The target is a thioredoxin family protein from Verrucomicrobiales.

Target sequence: MKSRILRWAIATVTLTTPLHAEFRTWTSTEGSKIQAEFVKVENESVTLKLLNGSISTFPESKLSQADQEFIKSSQTTVAAPSASTEKEKPTVPENRKAKWLTRMDKAKQESEETGLPIFVLFTGTTWCPYCIKLEKAVFSEKEFKSYANQHLVLLMLDFGPGGTPNNRRDEKLAKEFGVKGFPTYFLTNSEGKQLASGGYHDGITPSEFAKWVDSNASKS

Starting binder: SRMRREILRLLREIKRALRRMIRRARDRENRRFFRLFLESAEFLERNPDQPDQAVAYFLRLLARFLREHGGPEARPIIRAIERMLREL

Modelled complex:
């Protein structure tokens, strides 16, 4: 790294820099120092933009532990300093149409890509009266579909008569989630951590359901 | 086994109760749901190797539905279901 090109001596202040990308002093494991702006970290490589506009990319492991912790903190800070980093942000396409997925791994992937929570539904579409009522009252309604397009990743785990599992994967999920009957549903984060649970009650509406999701989606 | 025989006996009682409720049902939707429960009971009877948990899920759901829609005549079968659930 050409740290000798950047000779500005910056006080070793590592606290409370503005949330936007700013030039700061970066220290190598060998003690070399450079003044640069953080651009991105990708594939265990860090990219910095030097004061002269040059871009430098090198293994993150070449930075001091303090600088590595700064990068980690910046990536995990919820105070959403919407700095223009090169890191891909989760996005919800404006014209997205939510689809009922059947695999948890696919639901987690879509949740990571969109930033949306996962709605996990344990149901019995061919035999369970309350599951059929819930579908009619909520999931078939345009209000729910429109809401889900922008707010949910949808996962349906459909069981046979009497809650008979159709496969071992879904059986294992029902046990992990502690399912006691049908329908049972959960809201999870992108890692599958349960944020909330619920089921059918008479009079449930799409509006009530949307409020339930909104109230629980911020509990990540 | 004794448990399996008791489950099959209860399923026969459930089927008889459901057939009566289908005949008497005035609400078309409730009649349809009683038929779905009857079909599920027939499935479990014909497939006795299902795990006890599948039987328990069915019995819990049926008991709930009967409390809401079965009327006073459902009380004996609800009690029988609840006794079985305590053993599962």
């Amino acid at each position: 790294m050409k740290s000798r090109i950047l000779r500005w001596a910056i006080a070793t202040v590592t606290l409370t820099t503005p949330l936007h990308a700013e030039f700061r002093t970066w220290t190598s494991t060998e003690g070399s120092k450079i003044q640069a702006e953080f651009v991105k970290v990708e594939n265990e490589s860090v990219t910095l933009k030097l004061l002269n506009g040059s871009i430098s990319t090198f293994p993150e492991s070449k930075l001091s532990q303090a600088d590595q912790e700064f990068i980690k903190s910046s990536q995990t800070t919820v105070a959403a300093p919407s700095a223009s980093t090169e890191k891909e942000k989760p996005t919800v396409p404006e014209n997205r149409k939510a689809k009922w997925l059947t695999r948890m791994d696919k639901a987690k992937q879509e949740s990571e890509e969109t930033g949306l929570p996962i709605f996990v539904l344990f149901t019995g579409t061919t035999w369970c009266p309350y599951c059929i009522k819930l579908e009619k009252a909520v999931f078939s309604e345009k209000e729910f579909k429109s809401y889900a397009n922008q707010h949910l990743v949808l996962l349906m785990l459909d069981f046979g008569p009497g809650g008979t599992p159709n496969n071992r994967r879904d059986e294992k999920l029902a046990k992990e989630f502690g399912v006691k009957g049908f329908p049972t549903y959960f809201l999870t984060n992108s890692e599958g951590k349960q944020l909330a649970s619920g089921g059918y009650h008479d009079g449930i509406t799409p509006s009530e359901f949307a409020k339930w999701v909104d109230s629980n989606a911020s509990k990540s | 086994s004794r448990m399996r025989r008791e489950i099959l006996r209860l399923l026969r009682e459930i089927k008889r109760a459901l057939r009566r409720m289908i005949r008497r049902a005035r609400d078309r939707e409730n009649r349809r749901f009683f038929r779905l429960f009857l079909e599920s009971a027939e499935f479990l009877e014909r497939n006795p190797d299902q795990p006890d948990q599948a039987v328990a899920y069915f019995l819990r759901l049926l008991a709930r539905f009967l409390r809401e829609h079965g009327g006073p005549e459902a009380r004996p079968i609800i009690r029988a279901i609840e006794r079985m659930l305590r053993e599962l």

All structures and outcomes here are computed predictions, with no binding measurements behind them.

## Variant 1

Q: Binder Ser40 grazes target Trp127 and Pro161. Binder Glu68 packs against and hydrogen-bonds to target Tyr130, near the like-charged Asp202. What does S40F/E68M do?

A: Predicted affinity falls sharply, and no reliable binding pose emerges. Phenylalanine may be too bulky, or the lost hydrogen bond may matter.

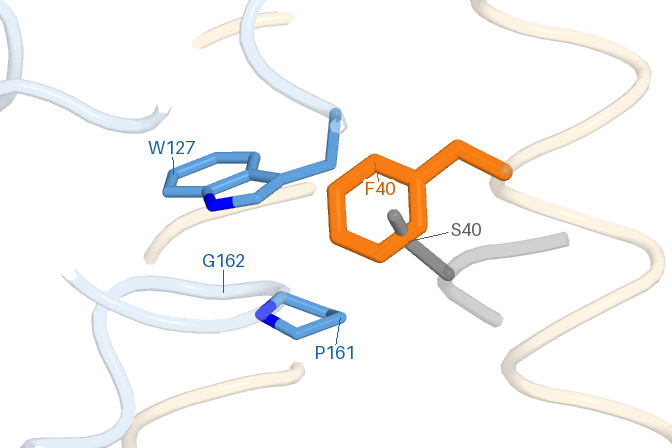
S40F beside target Trp127 and Pro161, with the old side chain gray, the new one orange and target residues blue. In every panel, a dashed line is a polar contact in that particular model; the text goes by what most predictions agree on, which may be fewer bonds.

## Variant 2

Q: Binder Glu29 brushes target Lys133 and Lys136, while binder Phe33 rests on target Pro129, Ile132 and Lys133. How does E29W/F33Y fare?

A: It badly underperforms in silico, with no dependable pose. Replacing an acid near two lysines may remove a useful attraction, though neither substitution is isolated.

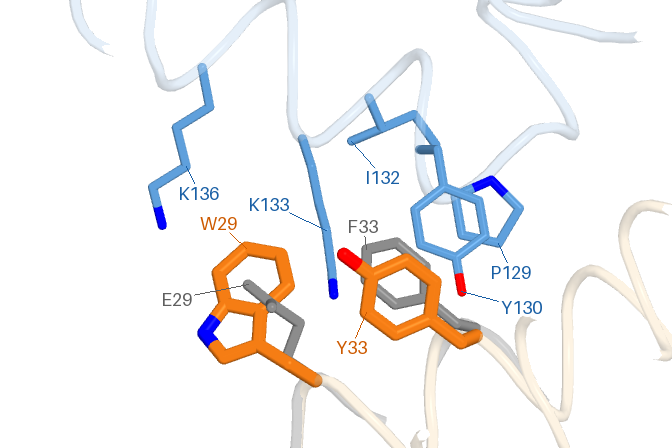
E29W/F33Y overlaid on the earlier pose, near target Pro129, Lys133 and Lys136.

## Variant 3

Q: Binder Phe37 covers target Pro129, and binder Gln50 hydrogen-bonds to target Thr164. What follows from F37A/Q50M?

A: The modelled interface deteriorates greatly. Neither new residue keeps steady contact, and the binder shifts, losing other interactions with target Trp127, Val179 and Gly181. Alanine is probably too short to reach the proline, and methionine lacks glutamine's hydrogen-bonding amide.

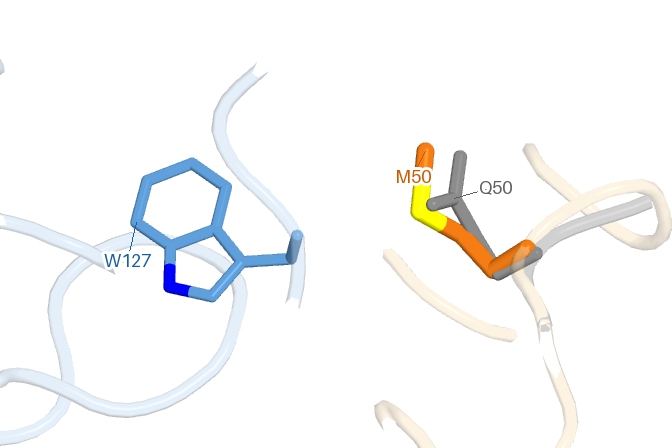
Q50M near target Trp127, with the two binders overlaid.

## Variant 4

Q: Binder Ser40 skims target Trp127 and Pro161. Binder Phe65 lies against target Pro129 and Tyr130, its backbone hydrogen-bonded to the latter. What about S40V/F65L?

A: The predicted effect is strongly negative, leaving the pose uncertain. Branched valine may fit the helix poorly, or leucine may not replace the aromatic packing.

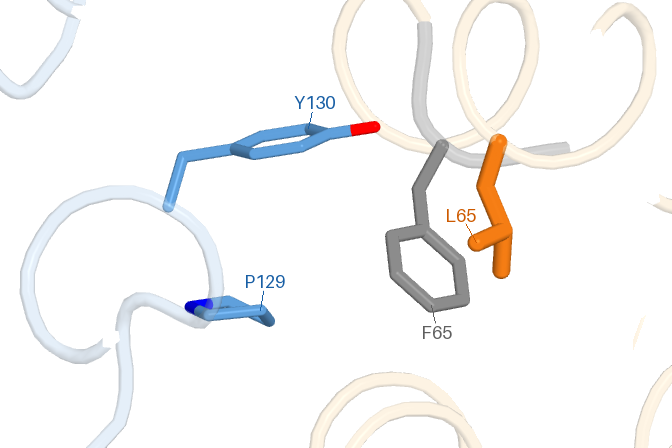
F65L beside target Pro129 and Tyr130.

## Variant 5

Q: Binder Phe37 sits on target Pro129, while binder Gln53 scarcely reaches target Lys175 and Val179. What does F37L/Q53F do?

A: Predicted affinity rises, and this variant replaces the start as the current lead. Leu37 keeps the proline contact, and Phe53 meets target Pro165 and Glu171. Binder Phe58 and Leu61 also gain target Gly162 and Pro129, respectively. The new ring plausibly extends the buried surface, but the substitutions share the credit.

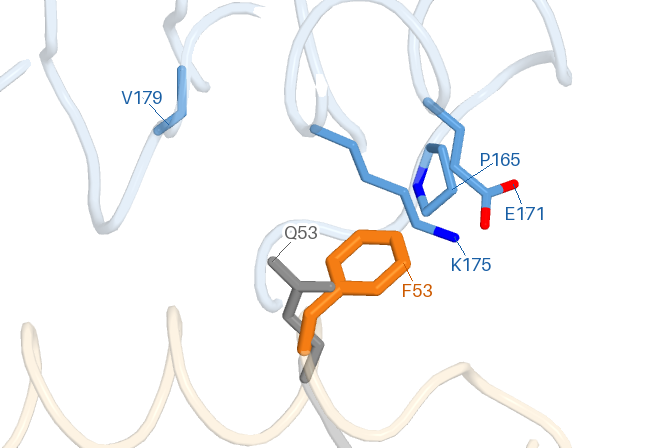
Q53F among target Pro165, Glu171, Lys175 and Val179.

## Variant 6

Q: Binder Ser40 grazes target Trp127, Pro161 and Gly162. Binder Phe43 contacts target Pro161 and Thr164, and binder Leu44 meets Gly162. How does S40A/F43L/L44F compare?

A: It is predicted to weaken binding. The new residues all touch Pro161, and Phe44 retains Gly162. However, packing on Thr164 disappears, as do hydrogen bonds to the target backbone at Lys180 and Tyr200. Moving the ring may seat the binder less well.

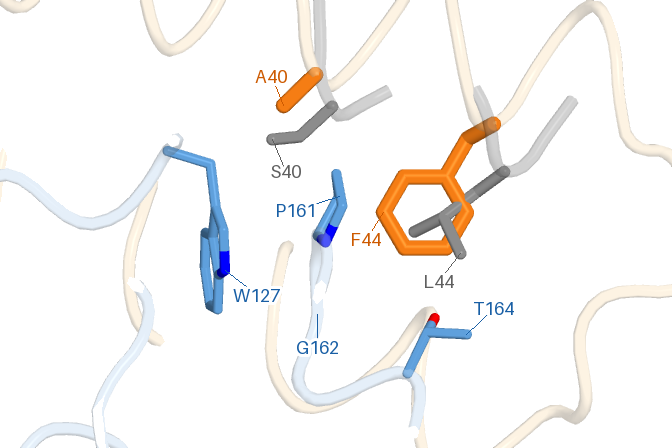
S40A/L44F near target Trp127, Pro161 and Gly162.

## Variant 7

Q: Binder Leu37 touches target Pro129, and binder Leu61 spans target Trp127 through Tyr130. What happens with L37K/L61N?

A: Predicted affinity falls steeply. The binder adopts another pose, with Lys37 hydrogen-bonding to target Asn166 and Asn61 only brushing target Asp158 and Asn166. Polar groups are probably costly to bury on the original hydrophobic patch.

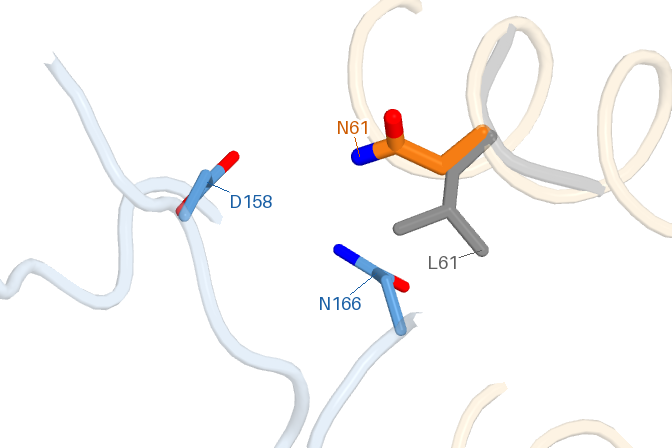
L61N near target Asp158 and Asn166, with the two binders overlaid.

## Variant 8

Q: Binder Arg64 leans on target Tyr130 and hydrogen-bonds to the target's Tyr200 backbone. Binder Phe65 covers target Pro129 and Tyr130. What does R64Q/F65T do?

A: The modelled interface deteriorates severely, with no trustworthy pose. The smaller polar side chains probably leave Tyr130 poorly covered.

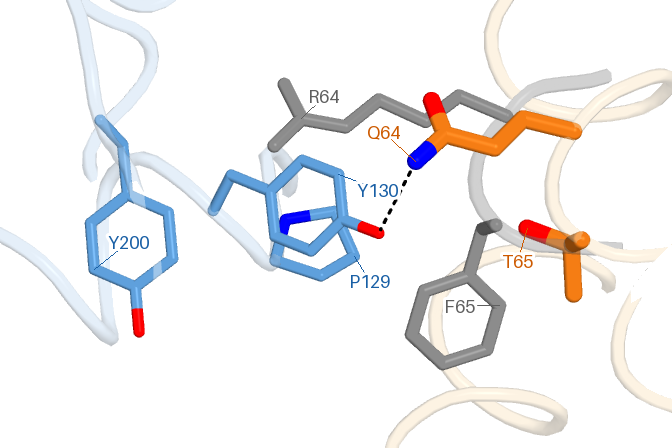
R64Q/F65T beside target Pro129, Tyr130 and Tyr200.

## Variant 9

Q: Binder Phe33, Leu61 and Arg64 together cover target Trp127 through Tyr130, plus Ile132, Lys133 and the Tyr200 backbone. How does F33V/L61V/R64I fare?

A: It greatly underperforms in silico and cannot be placed reliably. Shortening all three side chains together may remove too much packing, but none can be blamed individually.

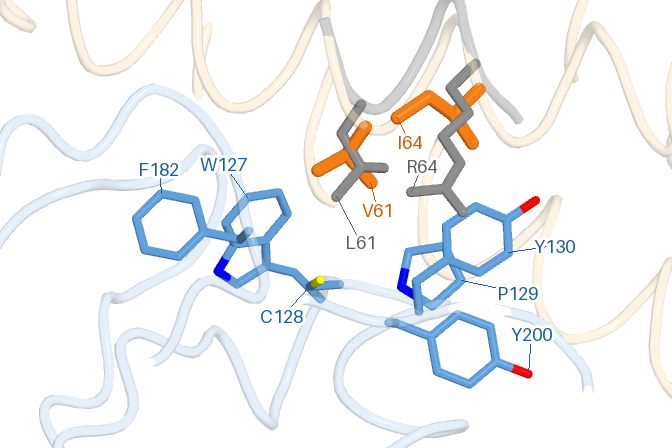
L61V/R64I near target Trp127, Tyr130 and Phe182.

## Variant 10

Q: Binder Phe58 rests on target Gly162, and binder Leu61 on target Trp127 through Tyr130. What follows from F58V/L61F?

A: The predicted effect is large and negative, with the pose unresolved. Valine may leave a gap at 58, while a rigid ring may crowd 61.

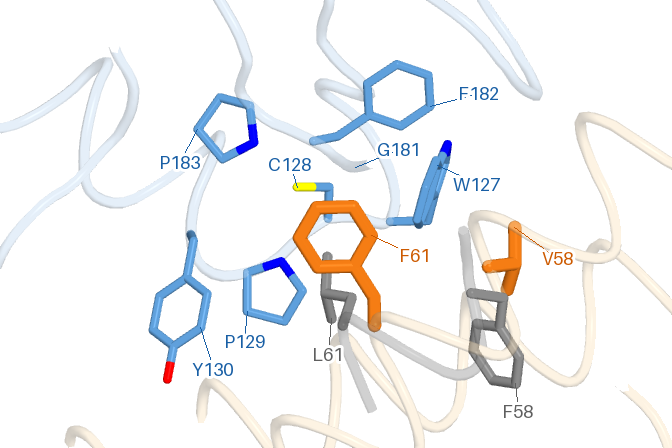
F58V/L61F near target Trp127, Cys128 and Phe182.

## Variant 11

Q: Binder Phe33 contacts target Pro129, Ile132 and Lys133, while binder Leu36 and Glu68 meet target Trp127 and Tyr130, respectively. What about F33I/L36N/E68M?

A: It is predicted to weaken binding greatly, and no clear pose results. Polar asparagine probably suits the tryptophan poorly, though losing the ring at 33 or the hydrogen bond at 68 could also contribute.

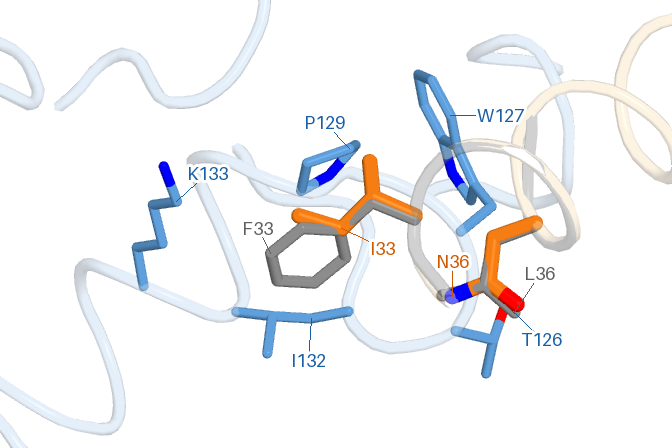
F33I/L36N overlaid on the earlier pose, near target Trp127, Pro129 and Ile132.

## Variant 12

Q: Binder Phe33 covers target Pro129, Ile132 and Lys133, and binder Arg64 links target Tyr130 and Tyr200. What does F33Q/R64V do?

A: Predicted affinity falls far, leaving no credible pose. Glutamine lacks the broad nonpolar face this patch seems to favor, and valine may not reach Tyr130.

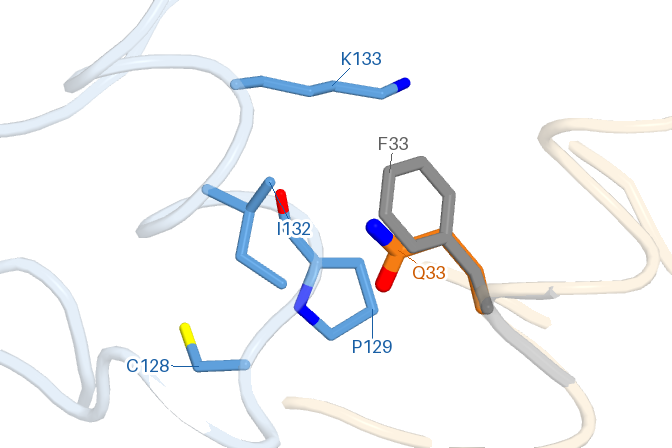
F33Q overlaid on the earlier pose, beside target Pro129, Ile132 and Lys133.

## Variant 13

Q: Binder Ser40 skims target Trp127, Pro161 and Gly162, binder Pro51 brushes target Glu171, and binder Arg64 engages target Tyr130 and Tyr200. How does S40A/P51S/R64M compare?

A: The modelled interface improves, making this the current lead. Ala40 fits against Trp127 and Pro161, and binder Phe58 gains Trp127. Met64 keeps Tyr130 without the Tyr200 hydrogen bond, while Ser51 makes no steady contact. Small, helix-favoring alanine may suit this tight spot, though it does not ensure a gain, as variant 6 shows.

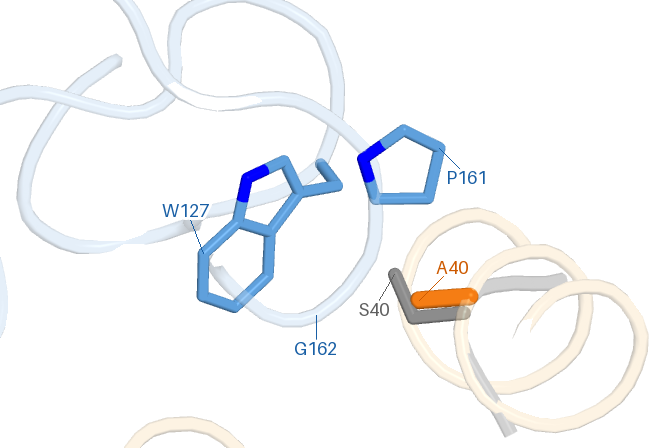
S40A beside target Trp127, Pro161 and Gly162.

## Variant 14

Q: Binder Leu36 and Phe58 share target Trp127, with Phe58 also on target Gly162. Binder Phe43 covers target Pro161 and Thr164. What happens with L36F/F43L/F58V?

A: It underperforms in silico by a wide margin, with no convincing pose. Extra bulk at 36 may crowd the tryptophan, while removing the other rings may uncover the neighboring target loop.

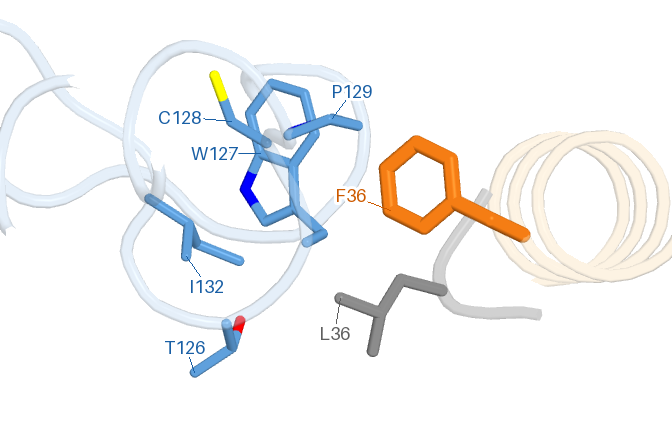
L36F near target Thr126, Trp127 and Ile132.

## Variant 15

Q: Binder Tyr57 lies along target Val179 through Phe182, hydrogen-bonding to the Val179 backbone. Binder Leu61 spans target Trp127 through Tyr130. What does Y57I/L61V do?

A: It is predicted to strengthen binding and becomes the current lead. Ile57 loses the hydrogen bond but keeps the packing and adds target Trp127 and Gly163. Val61 touches target Trp127, Cys128 and Phe182. Binder Ser51 now hydrogen-bonds to target Glu171, though binder Glu68 stops packing against Tyr130. The smaller hydrophobic pair may let the helix settle closer, which suggests that L61V alone does not explain variant 9.

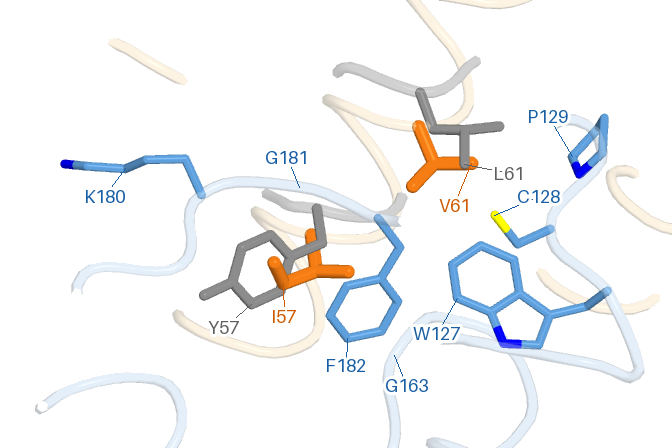
Y57I/L61V among target Trp127, Cys128, Gly163 and Phe182.

## Variant 16

Q: Binder Phe33 rests on target Pro129, Ile132 and Lys133, and binder Met64 on target Tyr130. How does F33Y/M64R fare?

A: Predicted affinity is about unchanged, so the current lead stays. Both residues preserve the packing, Arg64 regains the hydrogen bond to target Tyr200, and binder His69 forms one with Tyr130. The cost of shedding water may offset these bonds. Tyrosine appears tolerated at 33, casting suspicion on E29W in variant 2.

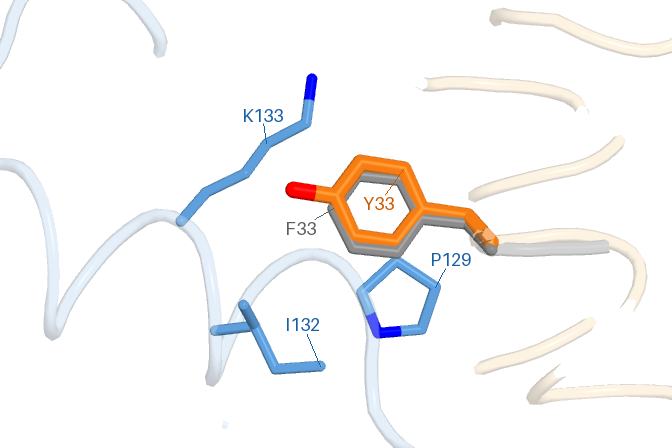
F33Y beside target Pro129, Ile132 and Lys133.

## Variant 17

Q: Binder Ser51 hydrogen-bonds to target Glu171, and binder Phe65 covers target Pro129 and Tyr130. What follows from S51F/F65Y?

A: The modelled interface deteriorates greatly. Neither new residue holds steady contact, and the pose shifts, moving binder Phe33 off target Ile132 and Lys133 and onto Trp127. The lost serine bond or a poorly accommodated tyrosine hydroxyl could be responsible.

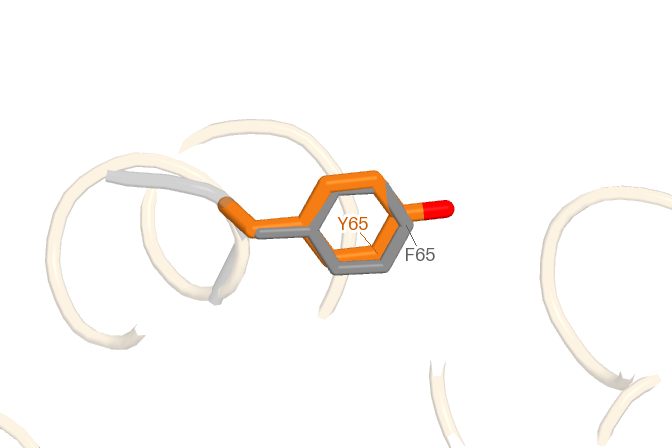
F65Y, with the two binders overlaid.

## What the target favors

The best design is variant 15, which carries F37L/S40A/P51S/Q53F/Y57I/L61V/R64M. It far outperforms the start in silico and has a confidently predicted interface.

Final binder: SRMRREILRLLREIKRALRRMIRRARDRENRRFFRLLLEAAEFLERNPDQSDFAVAIFLRVLAMFLREHGGPEARPIIRAIERMLREL

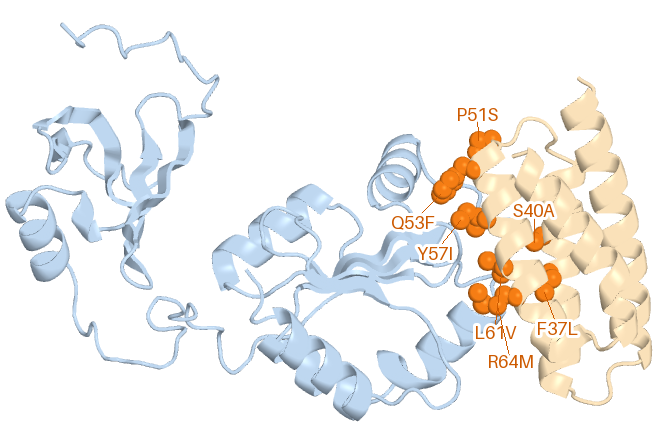
The final complex, with the target pale blue, the binder pale orange and side chains that differ from the start as orange spheres.

The predictions favor closely fitted nonpolar cover for target Trp127 through Tyr130. On the binder, that means an aromatic ring at 33, leucines at 36 and 37, alanine at 40, a long methionine or arginine at 64, and phenylalanine at 65. Compact Ile57 and Val61 bridge target Trp127 and Phe182. Binder Phe43 and Phe58 cover the target loop around Pro161 and Gly162, and binder Phe53 reaches the target helix at Glu171, Ala174 and Lys175. Binder Gln50, Ser51, Arg60 and Glu68 add hydrogen bonds around this core.

The predictions disfavor variants that put strongly polar residues in the core, add bulk at 36, 40 or 61, shrink the rings at 33, 43 or 58, or replace Phe65. Because substitutions always come in groups here, each preference at a single position remains an inference.